The target was a DksA/TraR C4-type zinc finger domain-containing protein from Acidimicrobiia, or possibly one domain of it. Its binding site was mostly helical. One side was acidic, with E22, E70 and E71 alongside R67 and F74. The other mixed nonpolar A103, A107, L108 and V115 with basic R104 and K118.

Target sequence: MSALTVAKHRSNLEKLRAETEEGITALEVSYDELDPEEVASDVGAGEDEGGSEGDLTRFERDRIRARIGEERAFLELIDAAMERTKTKKWKNCTRCGEPIGDARLEALPATDLCVTCKANRGAW

Starting minibinder, 63 residues: MLKLLRREKETAVDLILGNLSEEIRKEYKKKIKKYVKKLEDEDLSEREKRLFEEIKELVKKAN

Structure prediction before any mutation:
Amino acid sequence: MSALTVAKHRSNLEKLRAETEEGITALEVSYDELDPEEVASDVGAGEDEGGSEGDLTRFERDRIRARIGEERAFLELIDAAMERTKTKKWKNCTRCGEPIGDARLEALPATDLCVTCKANRGAW
Amino acid sequence: MLKLLRREKETAVDLILGNLSEEIRKEYKKKIKKYVKKLEDEDLSEREKRLFEEIKELVKKAN
Repeated sequence: MSALTVAKHRSNLEKLRAETEEGITALEVSYDELDPEEVASDVGAGEDEGGSEGDLTRFERDRIRARIGEERAFLELIDAAMERTKTKKWKNCTRCGEPIGDARLEALPATDLCVTCKANRGAW
Repeated sequence: MLKLLRREKETAVDLILGNLSEEIRKEYKKKIKKYVKKLEDEDLSEREKRLFEEIKELVKKAN
């Protein structure tokens, strides 16, 4: 049973961050591949009727943009966890102060809550 | 989809590692089983597939 060191925890966070950024890059590529010029042209300034191909493309671009936003929010959580590694309390639940647990921190590097506080989050 | 999969990974981890009441444990098992079933037929990206496999492995351990 190996204790989780701050060095290993920071490495885990860096890896998670890199994976998340890679995912954002892939989503940005997908977003750019849905051509807004083609969407505007297909709508034909509203002259053609029905559920145009342009409407479906705009919907899909909106979905990808929302997913990018979600991933950027996750990056913020990762960065907050990195900031916590600069303190002596990086293993402690930010709500109750109890240990998060090494195994839980290894599995969920960005978490700031112990299992009890996480389970009761809706009760707050 | 990744946000949902991360949430379900947290649930699965807590089933294995948490000192949960029996009521909450039962709720978590039911929630995970439902989401795994929903996702089996979904067209998932590479990152989503990797995360889904992690969740399935964790669920196996929790049983």

The binder's first helix spanned the site. Its L2, K3 and R6 met the acidic side, while K9, E10, V13, D14 and L17 lay against the other. From the third helix, R47 and R50 reached the target around E19.

All structures and binding outcomes here were computer predictions, with nothing measured. Each variant was built on the incumbent, the best design up to that point, and compared with it. Mutations always refer to the binder.

## Variant 1: E48N

E48N was predicted to impair binding. The glutamate, in the third helix, had only grazed target R67, and with asparagine the model could not place the binder reliably. Losing a negative charge near an arginine may have mattered, but so faint a contact explained little. The starting design remained the incumbent.

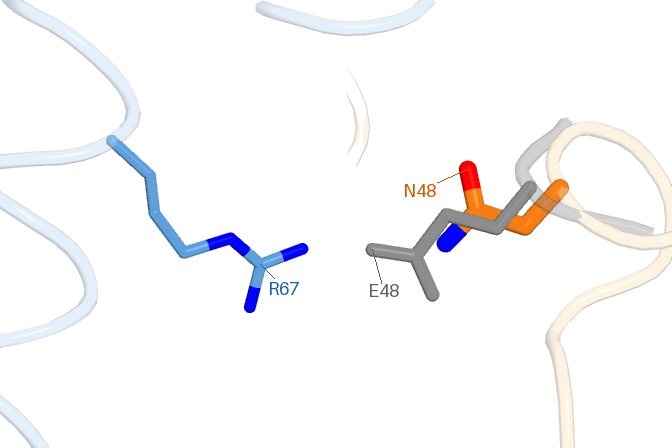
E48N near target R67, with the old side chain in gray, the new one in orange and the target in blue. Dashes in these pictures mark polar contacts in a single prediction; a bond that most other predictions lack is treated as absent in the text.

## Variant 2: L2K/L17M

The calculation strongly disfavored L2K/L17M. At opposite ends of the first helix, L2 had rested against target E71, and L17 against target A103 and R104. Swapping these leucines for longer, more flexible side chains left no trustworthy model of the complex, and either mutation could have been responsible.

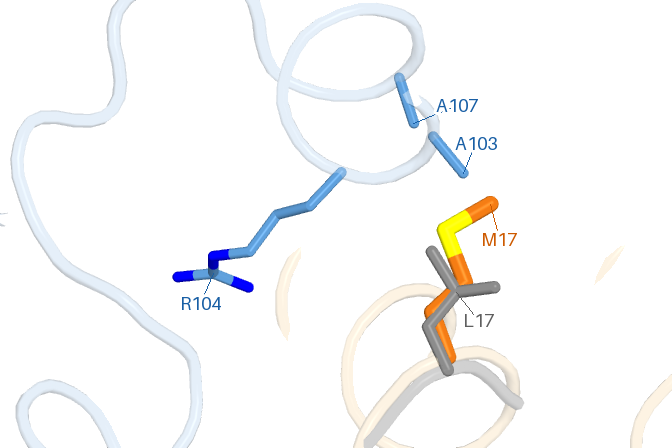
L17M with target A103, R104 and A107.

## Variant 3: M1E/Y28Q

Predicted binding was impaired by M1E/Y28Q. The N-terminal methionine had brushed target R67, whereas the glutamate sat near target E70, where the negative charges could repel. In the second helix, glutamine gave up the tyrosine's light touch on target K118 and A119. Either change could have contributed.

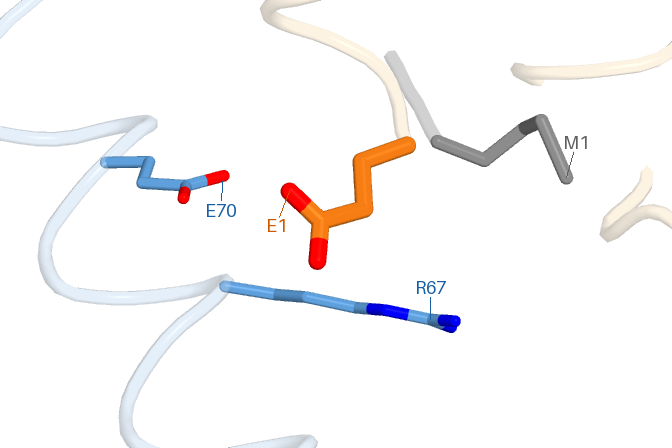
M1E with target R67 and E70.

## Variant 4: M1K/R50K

M1K/R50K was disfavored by the calculation. Lysine at the N-terminus found no lasting partner, while K50 kept the salt bridge that R50 had made with target E19. Lysine offers fewer hydrogen-bond donors than arginine, but the contacts gave no clear cause for the decline.

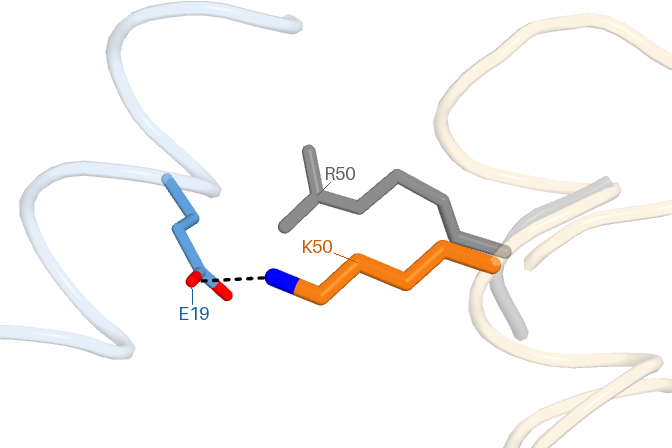
R50K beside target E19.

## Variant 5: K3E

K3E was predicted to impair binding. The lysine had lain against target E70, so the mutation put one carboxylate beside another. The backbone of binder residues 1 and 2 gained hydrogen bonds to E70, and binder E48 paired with target R67, but these gains apparently could not offset the charge reversal.

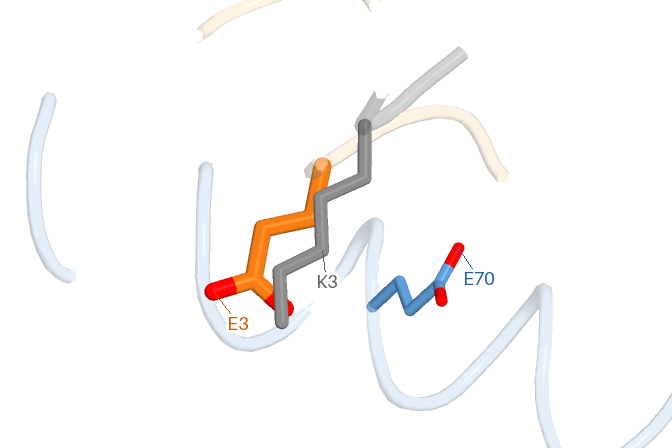
K3E beside target E70.

## Variant 6: G18M

The calculation disfavored G18M. This glycine, in the loop after the first helix, had been just within reach of target V115. Methionine lay against both V115 and R104 of the target, so the added contact did not pay off. Glycine can adopt backbone angles that strain other residues, and the loop may have needed that freedom.

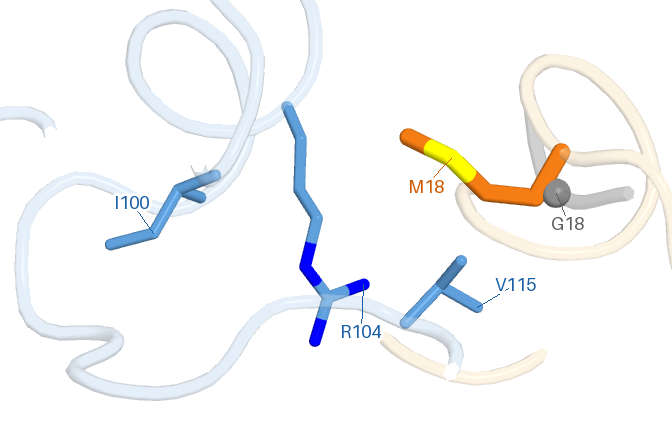
G18M with target I100, R104 and V115.

## Variant 7: M1S

M1S was predicted to improve binding. Methionine's marginal contact with target R67 gave way to an equally marginal one between serine and target E70, which hardly accounted for the gain. A small, neutral, polar residue may simply have suited this charged edge, and serine often caps the start of a helix well. This variant became the incumbent.

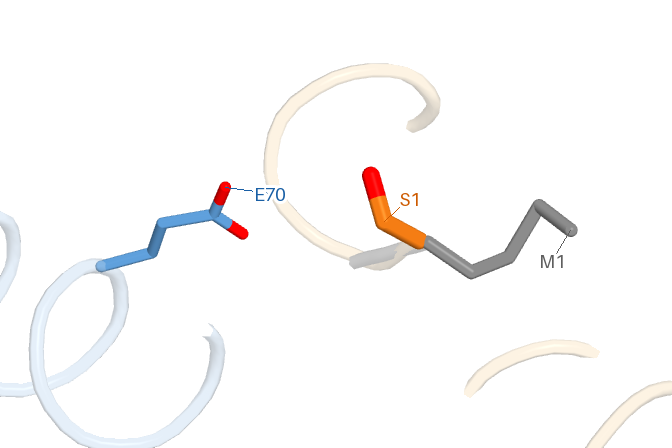
M1S near target E70.

## Variant 8: R6Q/K31R

R6Q/K31R was predicted to impair binding severely. Glutamine kept the arginine's contact with target F74 but lost its salt bridge to target E71. In the second helix, R31 reached target W124, where the lysine had had no regular partner.

Binder S1 and L2 engaged target E70, while binder K3, L17 and R47 lost contact with target E70, R104 and G23, respectively. The missing salt bridge was a plausible contributor, though the pair did not isolate it.

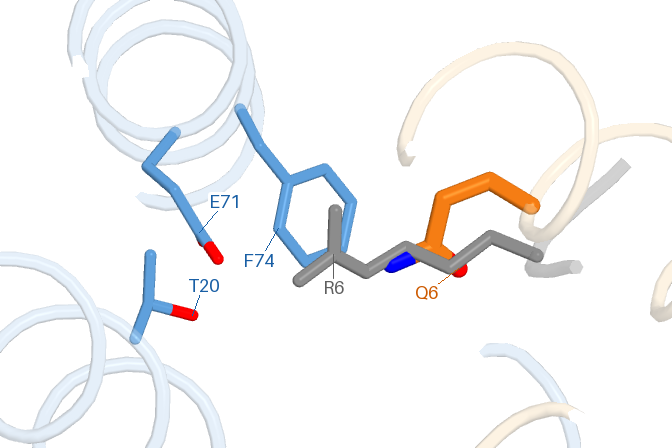
R6Q with target T20, E71 and F74.

## Variant 9: K3I/D14Y

The calculation came out heavily against K3I/D14Y. Isoleucine still touched target E70, but without a complementary charge. D14 had formed salt bridges with target R104 and K118, and tyrosine lost them, lying instead against target V115 and A119. The binder shifted on the target, and its V13 left target A107. Removing charge complementarity on both sides of the site was the likely cost, perhaps compounded by tyrosine's bulk.

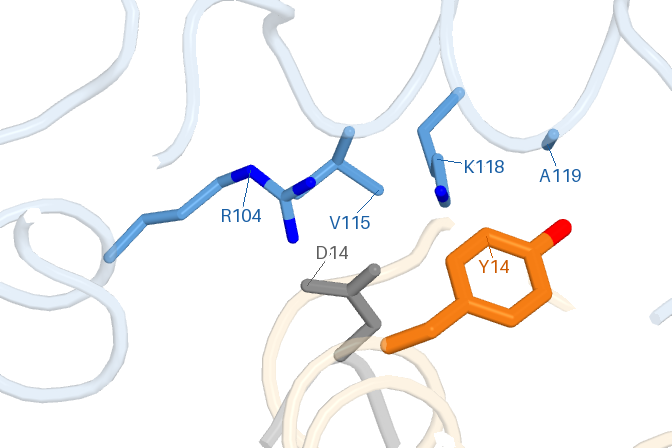
D14Y with target R104, V115, K118 and A119.

## Variant 10: L2F

L2F left predicted binding essentially unchanged. Phenylalanine rested against target E71 just as leucine had, suggesting room for a larger hydrophobic side chain but no immediate reward for it. The incumbent kept its leucine.

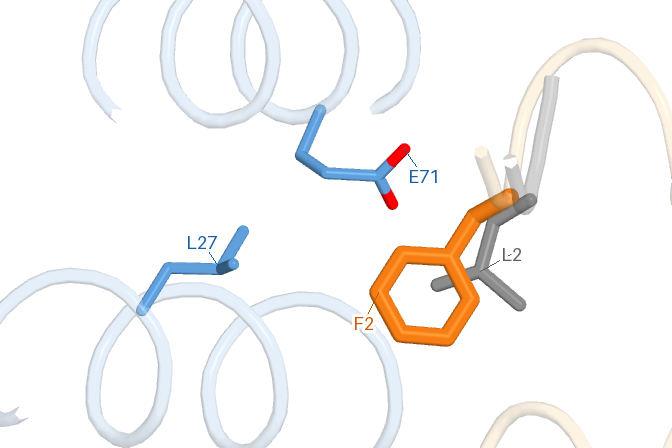
L2F with target L27 and E71.

## Variant 11: E8V/K31F

E8V/K31F was favored by the calculation. Neither position, in the first and second helices respectively, made sustained contact with the target before or after. Elsewhere, binder E10 gained a salt bridge to target R104, and binder R47 traded its contact with target G23 for one with E19. The effect was presumably indirect and could not be assigned to either mutation. Both were carried into the new incumbent.

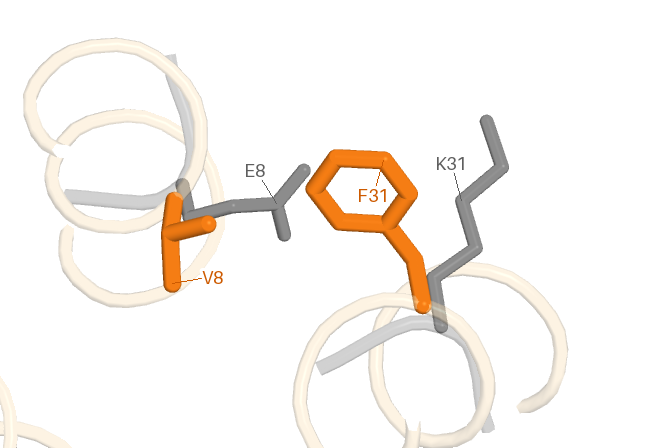
K31F and E8V, with no target residue close enough to be drawn.

## Variant 12: S1E/L17F

Predicted binding was sharply impaired by S1E/L17F. Serine had by then settled against target R67, which glutamate only skimmed. Phenylalanine kept the leucine's contact with target A103 but lost R104, and binder R47 no longer rested against target E19. The ring may have fitted poorly where leucine had nestled, although glutamate at position 1 had also appeared in an earlier disfavored pair.

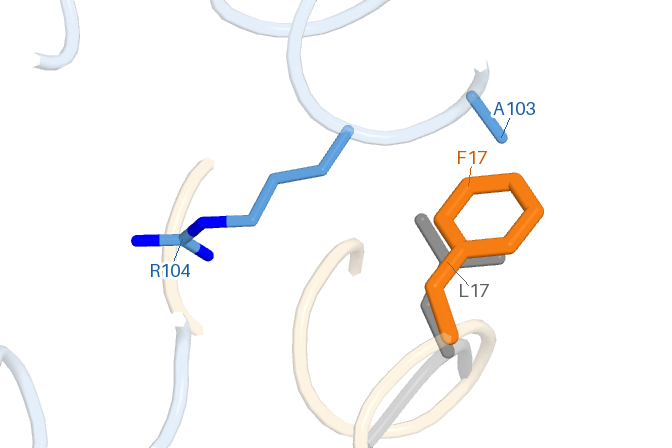
L17F with target A103 and R104.

## Variant 13: R6K/R47E

R6K/R47E was strongly disfavored by the calculation. R6 had engaged target E71 and F74, while R47 had lain against target E19 and hydrogen-bonded to its backbone. After the swaps, no dependable binding arrangement emerged. Placing a negative charge at this acidic patch seemed the harsher change, but the shorter reach of lysine could also have mattered.

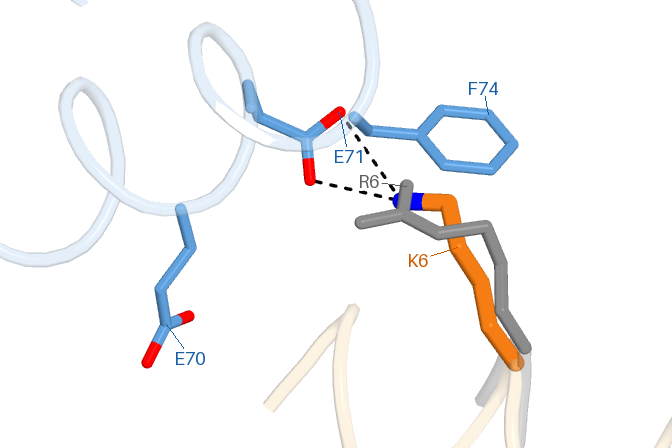
R6K with target E70, E71 and F74.

## Variant 14: L2F/R6Q

The calculation neither favored nor disfavored L2F/R6Q. Glutamine again kept target F74 and lost the salt bridge to E71. This time binder F2 spread across target E70, E71 and F74, and the backbone of binder residues 2 and 3 hydrogen-bonded to E70.

Binder D43 gained a backbone hydrogen bond with target R67 but came near the negative charge of target E60. Meanwhile binder S1, K9 and E10 lost interactions with target R67, A107 and R104, respectively. The broader phenylalanine contact may have compensated, so the arginine's salt bridge was not indispensable in every setting. Neither mutation was adopted here.

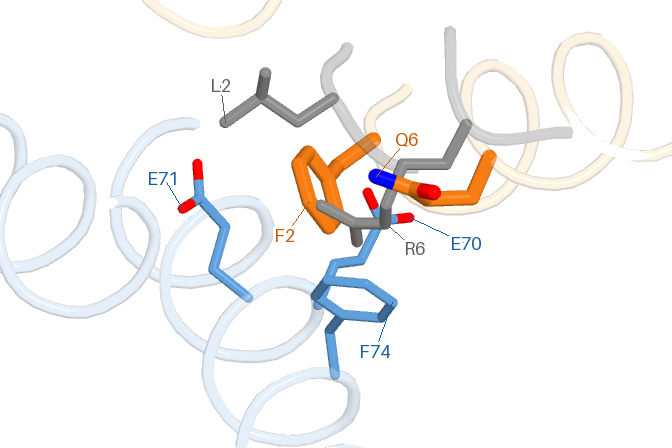
L2F and R6Q with target E70, E71 and F74.

## Variant 15: L2F/F31R

L2F/F31R was predicted to improve binding. F2 touched target E71 as leucine had, and position 31 stayed clear of the target. Binder R47, however, moved from target E19 to E22 and formed a salt bridge there.

L2F alone had been neutral in an earlier incumbent, which hinted at a role for R31, perhaps through added positive charge. The gain could equally have required the combination. Both mutations entered the incumbent.

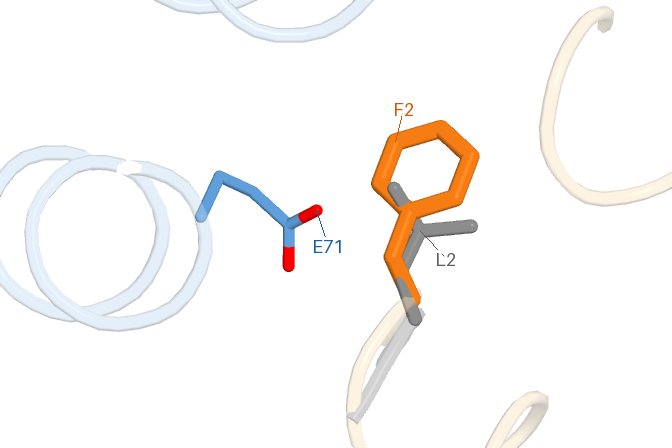
L2F beside target E71.

## Variant 16: R6A

The calculation disfavored R6A. Alanine was too short to reach target E71 or F74. Binder F2 extended onto target E70 and F74, but binder S1 lost target R67, K9 lost its hydrogen bond to the backbone of target A107, and loop residue L20 left target V115. Phenylalanine apparently could not compensate here as it may have alongside glutamine, which had still touched F74.

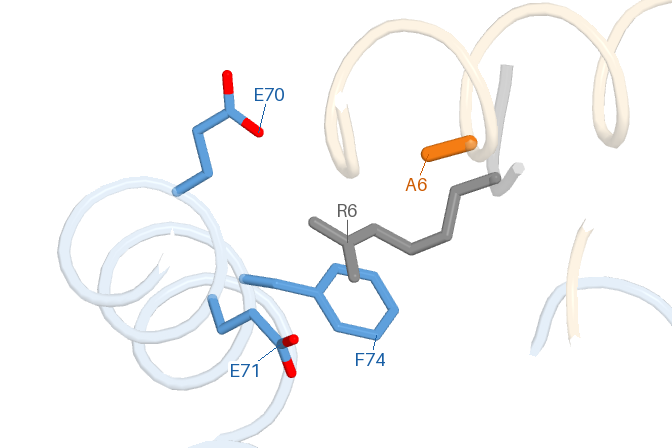
R6A with target E70, E71 and F74.

## Variant 17: D14N

D14N was predicted to impair binding. Asparagine, nearly the same shape as aspartate, preserved the contact with target V115, but the salt bridge to target R104 became an ordinary hydrogen bond. This clean comparison suggested that the negative charge itself mattered beside the target's basic residues.

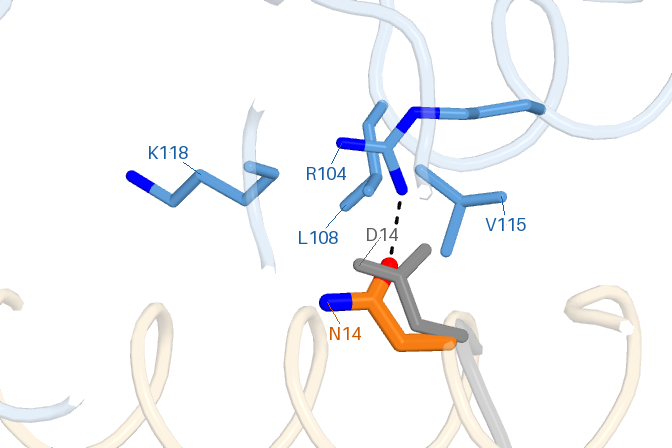
D14N with target R104, L108, V115 and K118.

## Variant 18: R6W

With R6W, binding was predicted to be greatly impaired. Tryptophan lay against target L16 and F74 but could not replace the salt bridge to E71, and the binder sat differently. Its F2 again spread onto target E70 and F74, while its S1, K9 and R47 lost interactions with target R67, A107 and E22, respectively. The rigid indole probably fitted poorly where slender, polar side chains had been accommodated.

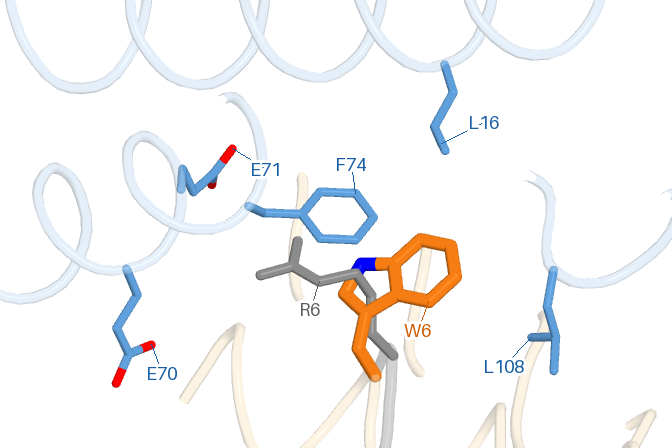
R6W with target L16, E70, E71, F74 and L108.

## Variant 19: V13I

V13I made no appreciable difference to predicted binding. Isoleucine covered target A107 and L108 just as valine had. This nonpolar patch seemed to accept either branched side chain, and valine was retained.

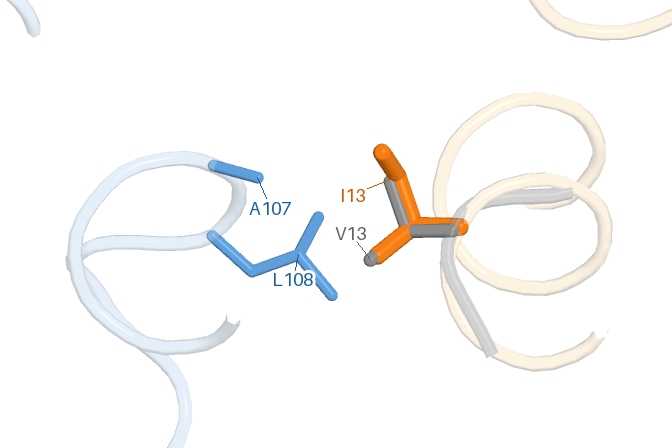
V13I with target A107 and L108.

## The final design

The best design overall was variant 15, carrying M1S/L2F/E8V/K31R relative to the start. It was predicted to bind far better than the starting design, with a confidently modelled interface.

Final sequence: SFKLLRRVKETAVDLILGNLSEEIRKEYKKRIKKYVKKLEDEDLSEREKRLFEEIKELVKKAN

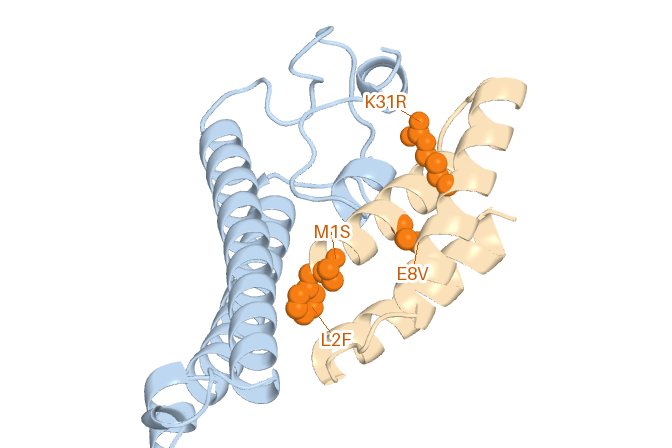
The final complex, with the target in pale blue, the binder in pale orange and the side chains that differ from the start as orange spheres.

## What this target wants

The predictions favored a helix whose charges complemented each side of the site. On the acidic side, that meant binder K3 against target E70 and R6 against E71 and F74, with R47 reaching E22 from the third helix. On the basic side, it meant binder D14 paired with target R104, and E10 with K118. Single mutations supported K3, R6 and D14, while the case for R47 and E10 rested mainly on their modelled contacts.

Nonpolar contacts completed the interface: valine or isoleucine at binder position 13 over target A107 and L108, L17 against A103 and R104, and L20 against V115. Binder K9 added a hydrogen bond to the backbone of target A107. The calculation also favored serine over methionine at position 1 and accepted leucine or phenylalanine at position 2. Valine at 8 and arginine at 31 lay outside the interface and were adopted only as parts of pairs.

The predictions argued against acidic side chains facing target E70, a neutral residue at binder position 14, alanine or tryptophan at 6, asparagine at 48 and methionine in place of G18. Replacing L17 or making R47 acidic also looked risky, though both were tried only in pairs. Throughout, the calculation tended to favor preserving matched charges over adding bulk at the interface.